A cysteine, the first of a pair set two residues apart, lay on a loop at the start of a helix in the target, a thioredoxin-like fold domain-containing protein from unclassified Chloroflexota. The binder facing it was a nanobody of 121 residues, numbered here sequentially rather than by an antibody scheme. Every complex was a computer model, and every outcome a prediction drawn from such models, not a measurement.

Target sequence: MGGLTVGAVRATGGPFRVELFTHPVCQGCREATAALTRLARAGEIELVQWSLAVRSGRARAEETGVTSVPSVVVGAAMRELATRESLEAFLAELRSGALGA

Starting nanobody: QVQLQESGGGLVQAGGSLRLSCAASGRIFGIVIMGWYRQAPGKERELVATIFSDGSIEYADSVRGRFTIARDNAKNTVYLQMNSLNPEDTAVYYCNAFLSIVGQRSLKLYWGQGTQVTVSS

Folding the sequences together gives this model.
């Protein structure tokens, strides 16, 4: 238990599946990627990454209504991670399991 | 505040040509993707053409060979040259851009207000 404790669905549903949207030139995207990759390597989330630099990432962004990067989609919930504060707020939601639709 | 302004629409006879322009203004740090979409009455908005910062280009099948997208980076402007127009090309044409503003760490999508293109038979 050497890291963040995520209060996500642990009984039967497993960890949150987090879809992260980025672009290579986006500075905030690098910070969001680093934070979420750390959680994924710790087994606290399942992470899927989508890049707007390629067609499949752009297609997925259109499907989910993502209009900025970095952004995350978890089920029906979407969060724009435009600032350090919004990234920290999302990480806190993951820890508490308080993600709503 | 970022604004995208389209111009160059109008009424044209089938077989004719039009050139649309879209100028981005504001405290822009960089533009990564610019594109053209269109929406005909009663239809969903559809992609027409996209140009990326590396110069690569994507076209919808319905316009390939007839339309050409180009970008003037110095003016933050994208153009759509539309040749061999037919009545099915009648629509409101919107530009969009994925860009960052000075001081922001994110990229956001911005849309113009649209310009009408009407192709008469």
């Amino acid at each position: 238990m050497g890291g963040l404790t995520v209060g996500a669905v642990r009984a039967t549903g497993g960890p949150f599946r987090v879809e992260l949207f980025t672009h290579p030139v986006c500075q905030g995207c690098r910070e969001a990627t680093a934070a979420l990759t750390r959680l994924a390597r710790a087994g606290e989330i399942e992470l899927v990454q989508w890049s707007l630099a390629v067609r499949s990432g752009r297609a997925r962004a259109e499907e989910t209504g993502v209009t900025s990067v970095p952004s995350v989609v978890v089920g029906a919930a979407m969060r724009e991670l435009a600032t350090r504060e919004s990234l920290e707020a999302f990480l806190a939601e993951l820890r508490s399991g308080a993600l709503g639709a | 505040q970022v604004q995208l302004q389209e111009s160059g629409g109008g009424l044209v006879q089938a077989g004719g040509s039009l050139r649309l322009s879209c100028a981005a203004s504001g405290r822009i740090f960089g533009i990564v993707i610019m594109g053209w979409y269109r929406q005909a009455p009663g239809k969903e908005r559809e992609l027409v053409a996209t140009i990326f910062s590396d110069g690569s280009i994507e076209y919808a099948d319905s316009v390939r060979g007839r339309f050409t997208i180009a970008r003037d980076n110095a003016k933050n402007t994208v153009y759509l040259q539309m040749n061999s127009l037919n009545p099915e090309d009648t629509a409101v044409y919107y530009c969009n851009a994925f860009l960052s503003i000075v001081g922001q760490r994110s990229l956001k999508l911005y849309w113009g207000q649209g310009t009408q293109v009407t192709v008469s038979s």

The nanobody's CDR3 loop ran across the site, forming backbone hydrogen bonds with target G28, T67 and V69 and resting against that cysteine, C26. CDR1 reached target H23, and CDR2 met target R58. This design was the initial reference, the best so far, from which each mutant was made and against which it was judged.

The first mutant changed E to Y at position 58 in CDR2, where the glutamate had formed a salt bridge with target R58. It was predicted to bind more weakly. The tyrosine found no lasting partner and the nanobody shifted: its Y37 now met target R58, while V32 left target H23 and F52 left target R58. Losing the charge pair probably loosened this side of the interface.

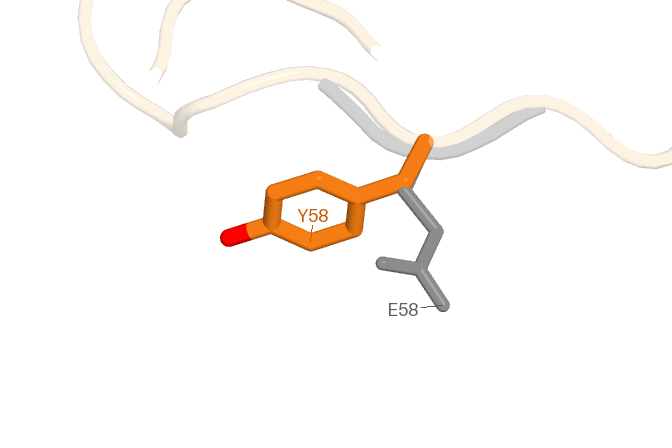
E to Y at position 58, with the old binder laid onto the new pose and no target residue near enough to draw; close-ups show old side chains in gray, new ones in orange and target residues in blue. Only one of the repeated predictions is pictured each time, with dashes for its possible hydrogen bonds; the text goes by what most predictions agree on, which may be fewer bonds.

The next combined V to L at position 32 in CDR1 with R to Q at position 105 in CDR3. The valine had touched target H23, and the arginine had paired with target E31 and bonded to the G28 backbone. This mutant ranked far lower, and no reliable complex emerged. Glutamine cannot make the salt bridge, but the larger leucine could also have been responsible.

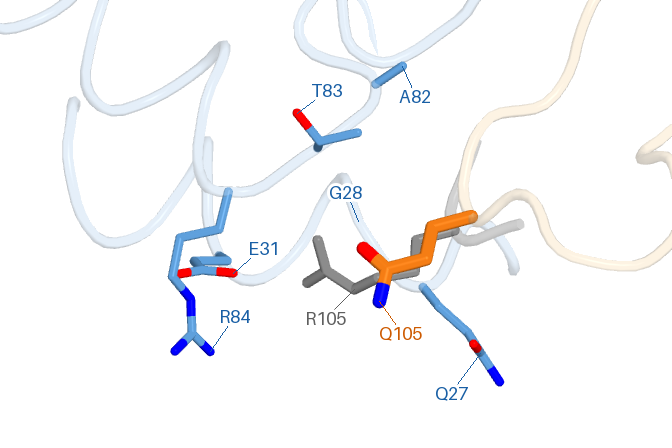
R to Q at position 105, with target G28, E31 and R84.

Two CDR1 mutations followed, V to S at position 32 and I to L at position 33. The valine had rested on target H23, while the isoleucine had only grazed target L52 and R58. The modelled interaction became much weaker, without a dependable pose. A small polar serine may have covered H23 poorly, though its effect could not be separated from the leucine's.

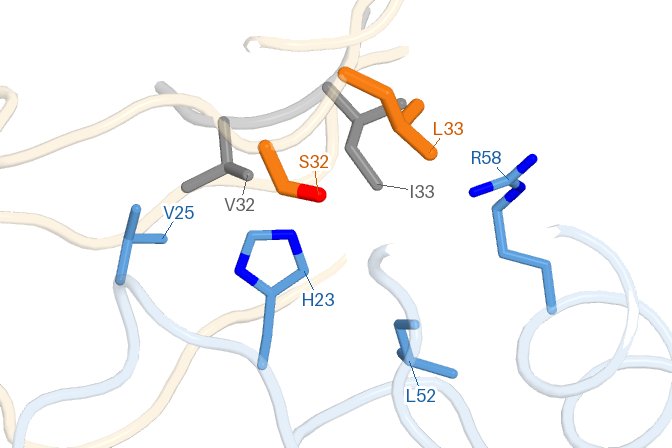
V to S at position 32 and I to L at position 33, with target H23, V25, L52 and R58.

V to H at position 32 changed that same neighbor of target H23 on its own. The mutant ranked lower. The histidine lay against target V25 instead, which binder L107 now also touched. A bulkier, polar ring apparently suited the space beside H23 less well than a compact hydrocarbon.

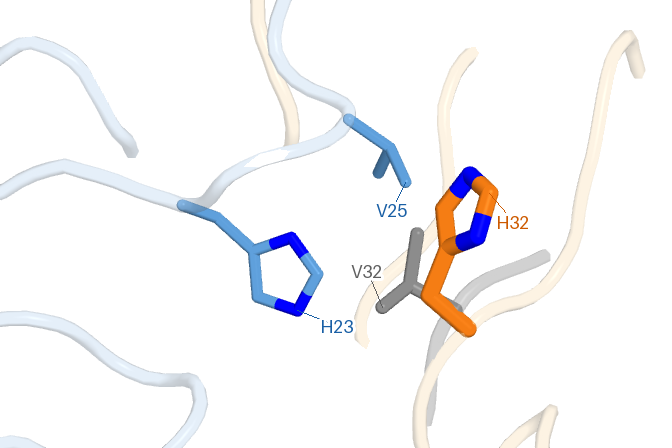
V to H at position 32, with target H23 and V25.

Another mutant paired E to D at position 58 with F to W at position 98 in CDR3. The glutamate had bridged to target R58, and the phenylalanine had lain against target L52 and T67. Predicted to bind more tightly, this design became the reference. The aspartate paired with target R55, and the tryptophan kept the old contacts while extending to target S68. Binder I33 settled against target R58 and R105 bonded to the target A82 backbone, although K108 left target S68. A broader ring and a retained negative charge both made chemical sense, but neither was tested alone.

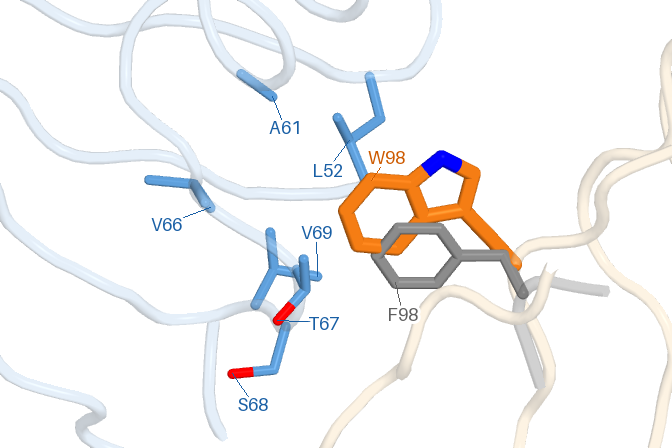
F to W at position 98, with target L52, T67 and S68.

Four mutations then came together: I to V at position 33, R to K at 105, S to L at 106 and L to P at 109. The old residues had touched, respectively, target H23, L52 and R58; G28, E31 and A82; A82; and T67. The mutant ranked far lower and could not be placed with confidence. Proline was a plausible culprit, since it lacks the amide hydrogen and could have disrupted the backbone pairing with target T67.

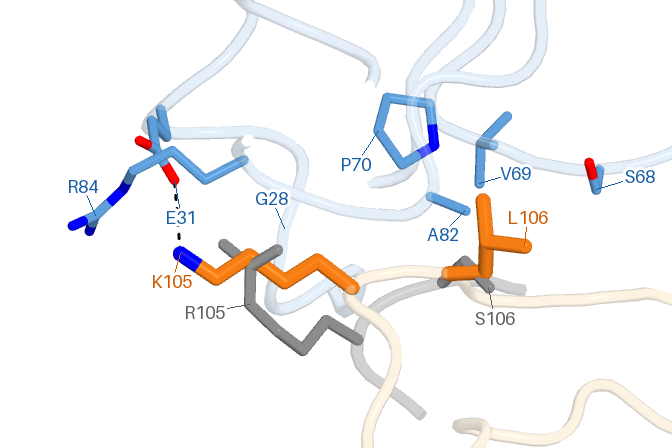
R to K at position 105 and S to L at position 106, with target G28, E31, A82 and R84.

The next mutant carried G to L at position 30, V to P at 32, S to L at 100 and L to I at 107. The glycine and serine had made no persistent contact. The valine had touched target H23 and V25, and the leucine target H23 and V69. The modelled interaction grew stronger, and all four mutations passed into a new reference. Binder L30 brushed target V25, P32 stayed on H23, and I107 reached C26 while keeping the backbone bond to V69; L100 remained out of contact. Binder K108 regained target S68, and R105 lost its bond to target A82. Better nonpolar coverage of the cysteine's loop, or a CDR1 stiffened by proline, may have helped.

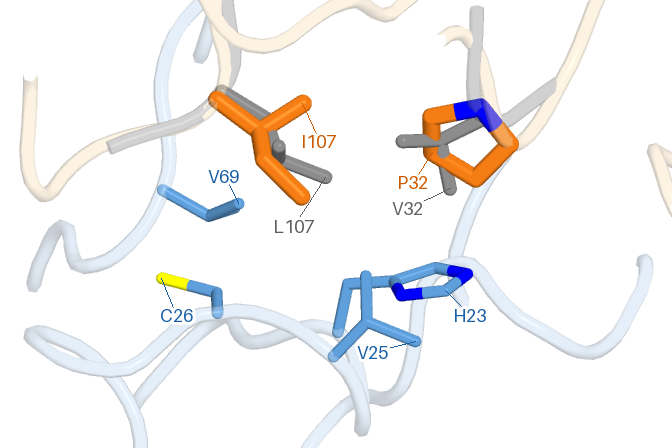
L to I at position 107 and V to P at position 32, with target H23, V25, C26 and V69.

Larger side chains were introduced by P to H at position 32, D to Y at 58, R to F at 105 and S to I at 106. The proline had met target H23, the aspartate R55 and R58, the arginine G28 and E31, and the serine A82. Predicted binding was much weaker, with no trustworthy arrangement of the partners. The mutant had given up salt bridges on both sides of the site, and its H32 and Y58 had each ranked lower alone.

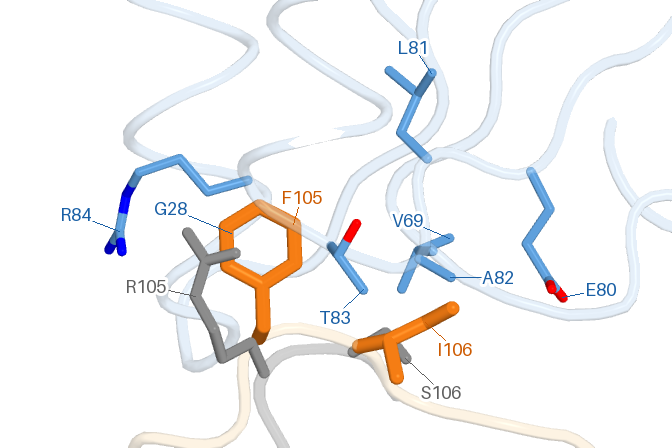
R to F at position 105 and S to I at position 106, with target G28, A82 and R84.

I to T at position 57 altered a CDR2 residue that had no regular contact with the target. The ranking was essentially unchanged, and the reference stood. Threonine also stayed clear of the target, which probably explained why the added polarity mattered little.

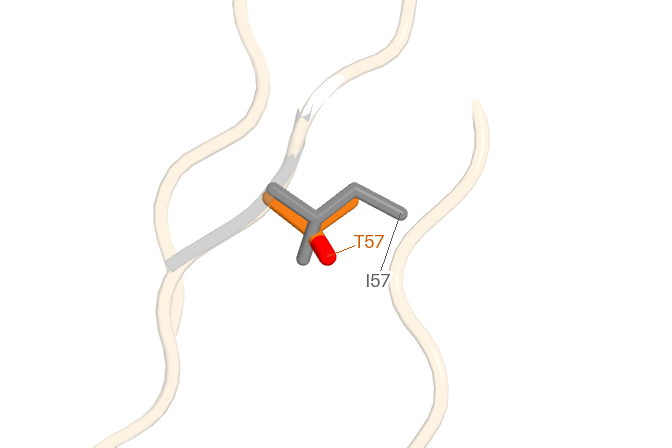
I to T at position 57, with no target residue near enough to draw.

I to M at position 107 replaced the residue nestled among target H23, C26 and V69. This mutant ranked about level and was not adopted. Methionine lost C26 but kept the other contacts, including the backbone bond, while binder L30 closed on target V25 and W98 reached target V69. The spot seemed to accept a flexible nonpolar chain as readily as a branched one.

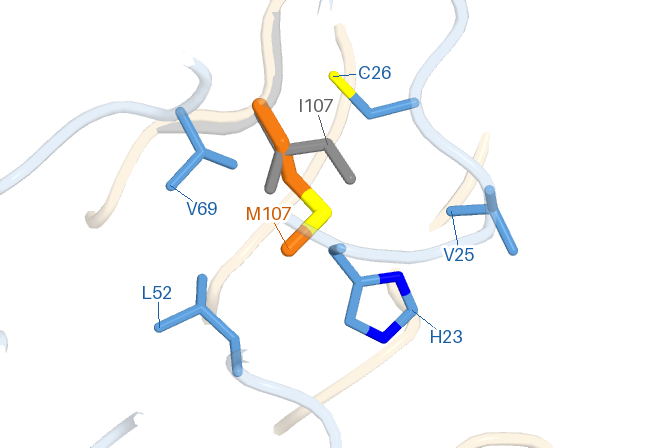
I to M at position 107, with target H23, C26 and V69.

L to V at position 109 shortened a residue that both leaned on target T67 and bonded to its backbone. The modelled interaction weakened. Valine retained both interactions, and binder F52 gained target A53, so the contacts did not explain the loss. The shorter chain may simply have covered T67 less fully.

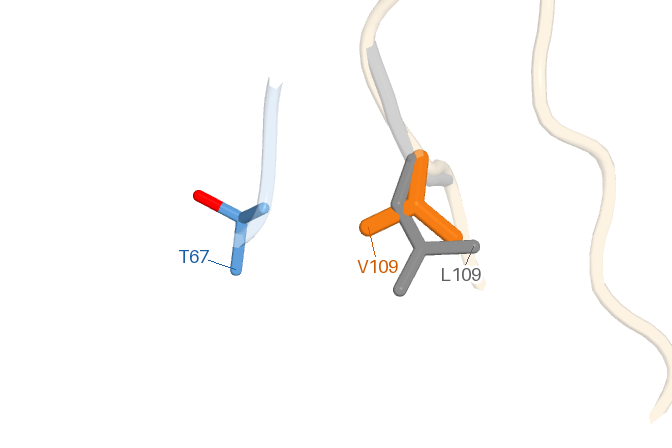
L to V at position 109, with target T67.

In CDR2, F to L at position 52 removed a ring that had lain against target R58. The mutant ranked higher and became the reference. The leucine only skimmed target A53 and R58, and binder R105 moved near the like-charged target R84. Neither change was an obvious gain; perhaps the smaller side chain let the surrounding interface seat more comfortably.

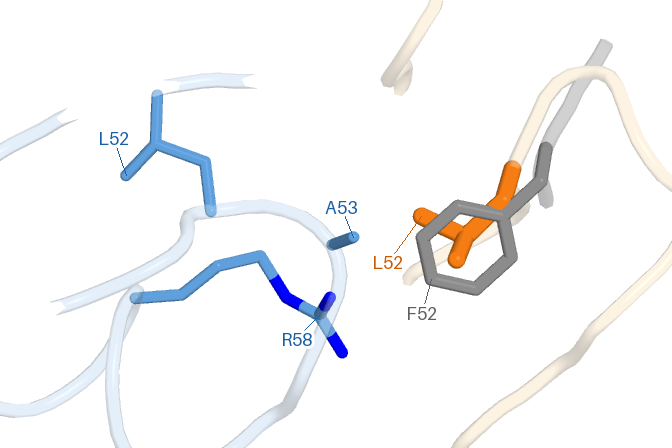
F to L at position 52, with target L52, A53 and R58.

I to L at position 107 restored the starting residue where isoleucine had touched target H23, C26 and V69. Predicted binding hardly moved, and the isoleucine was kept. Like methionine, leucine gave up C26 while holding H23 and V69. This suggested that the mutation at 107 had contributed little to the earlier four-mutation gain.

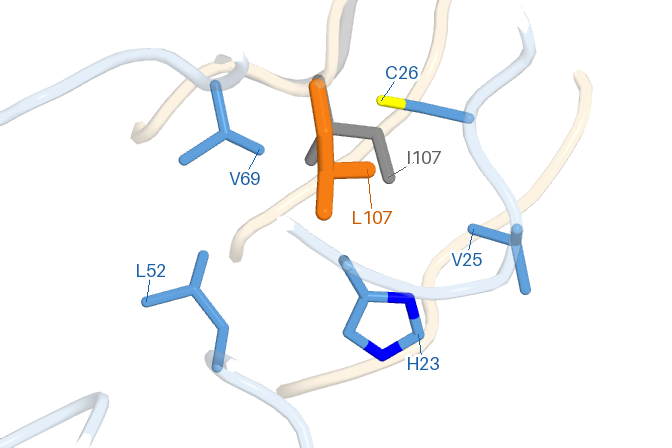
I to L at position 107, with target H23, C26 and V69.

I to V at position 33 trimmed a side chain that had rested on target L52 and R58. The mutant ranked much the same, leaving the reference in place. Valine kept only R58, so the contact with target L52 appeared dispensable, possibly because binder W98 also covered that residue.

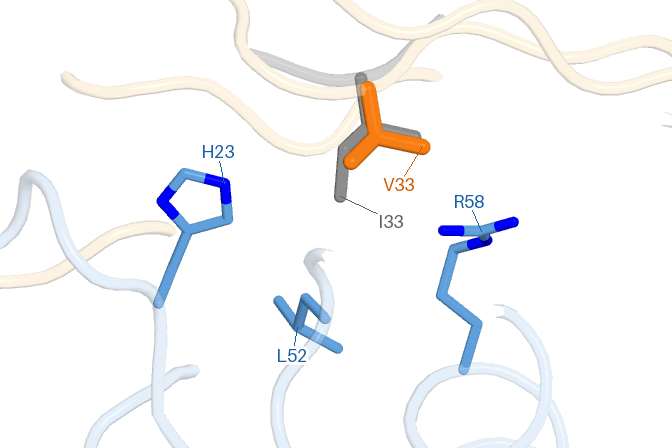
I to V at position 33, with target L52 and R58.

Another mutant joined L to F at position 52 with I to L at position 107. The leucine had lightly touched target A53 and R58, and the isoleucine had met target H23, C26 and V69. It was predicted to bind more weakly. The ring returned to R58, and the C26 contact disappeared. Because the mutation at 107 had been neutral alone, phenylalanine was the likely cause: a closer contact was not necessarily a better one.

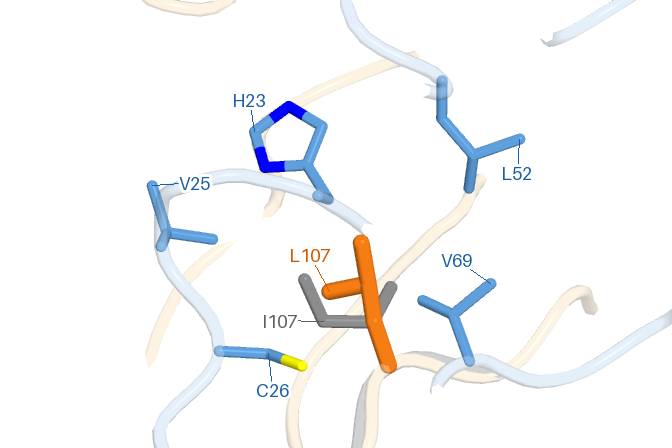
I to L at position 107, with target H23, C26 and V69.

Next came D to K at position 58, Y to H at 59, I to W at 107 and L to D at 109. The aspartate had paired with target R58, the tyrosine had lacked a steady partner, the isoleucine had sat among target H23, C26 and V69, and the leucine had lain along target T67. The mutant ranked far lower and yielded no credible complex. Lysine facing arginine, a crowding tryptophan and a charge replacing nonpolar packing were all possible causes.

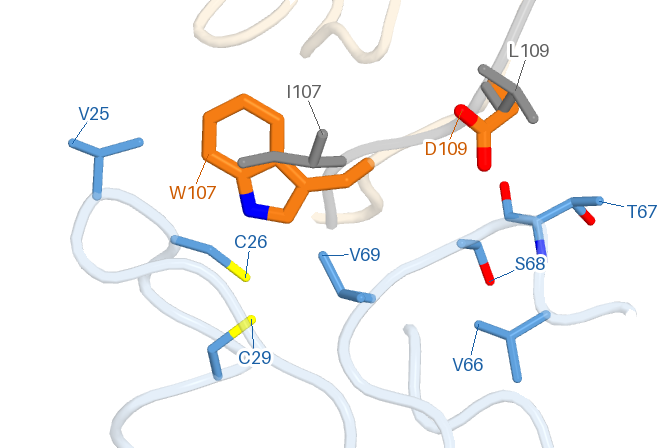
I to W at position 107 and L to D at position 109, laid onto the earlier design's pose, with target C26, T67 and V69.

A further mutant contained D to E at position 58, R to Y at 105, S to W at 106 and I to V at 107. The old residues had engaged, respectively, target R58; G28 and E31; A82; and H23, C26 and V69. The modelled interaction was weaker. The glutamate bridged to both R55 and R58, and the tryptophan stayed on A82. The tyrosine added contacts with Q27 but forfeited the E31 salt bridge, and the valine no longer reached H23. Those losses may have outweighed the gains.

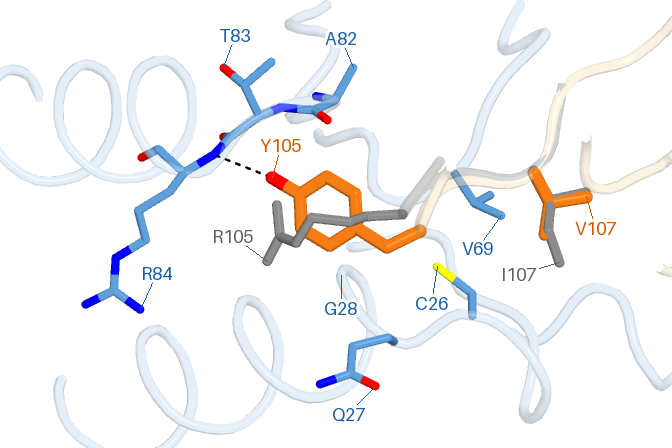
R to Y at position 105 and I to V at position 107, with target C26, Q27, G28 and V69.

L to I at position 30 exchanged the CDR1 residue lying against target V25 for its isomer. The ranking held steady, and the leucine was retained. Isoleucine made the same contact, suggesting that branching mattered little there.

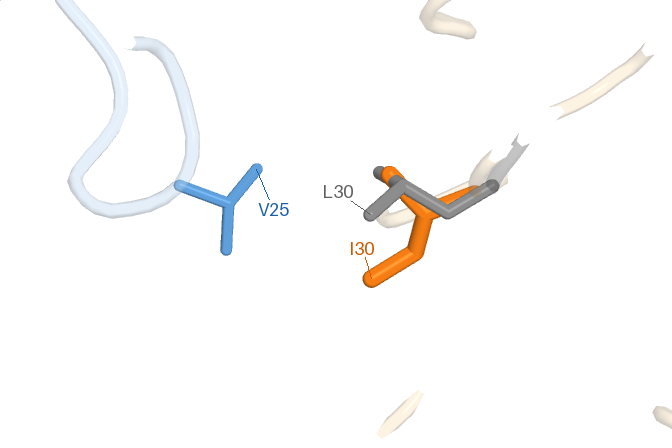
L to I at position 30, with target V25.

The best design overall was therefore the reference established by F to L at position 52. It carried L30, P32, L52, D58, W98, L100 and I107, ranked far higher than the starting nanobody, and had a confidently modelled interface. In that model, binder T50 also touched target R58, and framework Y37 hydrogen-bonded to target E62.

Final nanobody: QVQLQESGGGLVQAGGSLRLSCAASGRIFLIPIMGWYRQAPGKERELVATILSDGSIDYADSVRGRFTIARDNAKNTVYLQMNSLNPEDTAVYYCNAWLLIVGQRSIKLYWGQGTQVTVSS

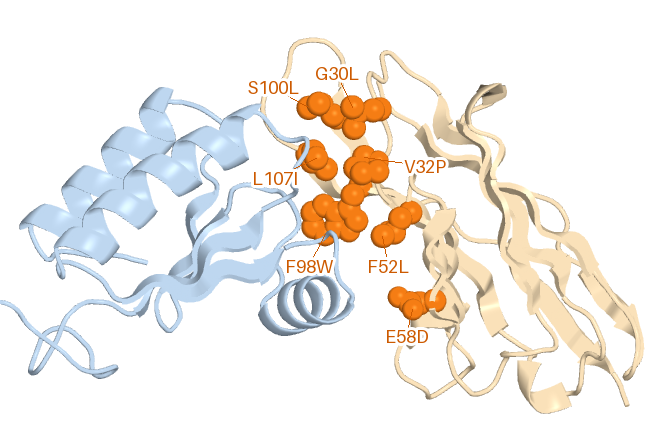
The whole final complex, with the target in pale blue, the binder in pale orange and side chains that differ from the start as orange spheres.

For this target, the predictions favored a CDR3 whose backbone at positions 105, 107 and 109 paired with target G28, V69 and T67. Position 107 suited a medium nonpolar side chain (I, L or M) against target H23 and V69, and leucine was preferred to valine at 109. Tryptophan at 98, spread over target L52 and V66 to S68, accompanied a gain, as did leucine at 30 and proline at 32 beside target V25 and H23, though none was isolated.

The favored designs also kept complementary charges on either flank, with an acid at binder position 58 facing target R58 and arginine at 105 facing target E31. Every mutant that replaced that arginine ranked lower, but each carried other mutations too. The predictions argued against histidine at 32, phenylalanine in place of leucine at binder position 52, and loss of the acid at 58. Less certainly, they argued against tryptophan at 107 and proline or aspartate at 109.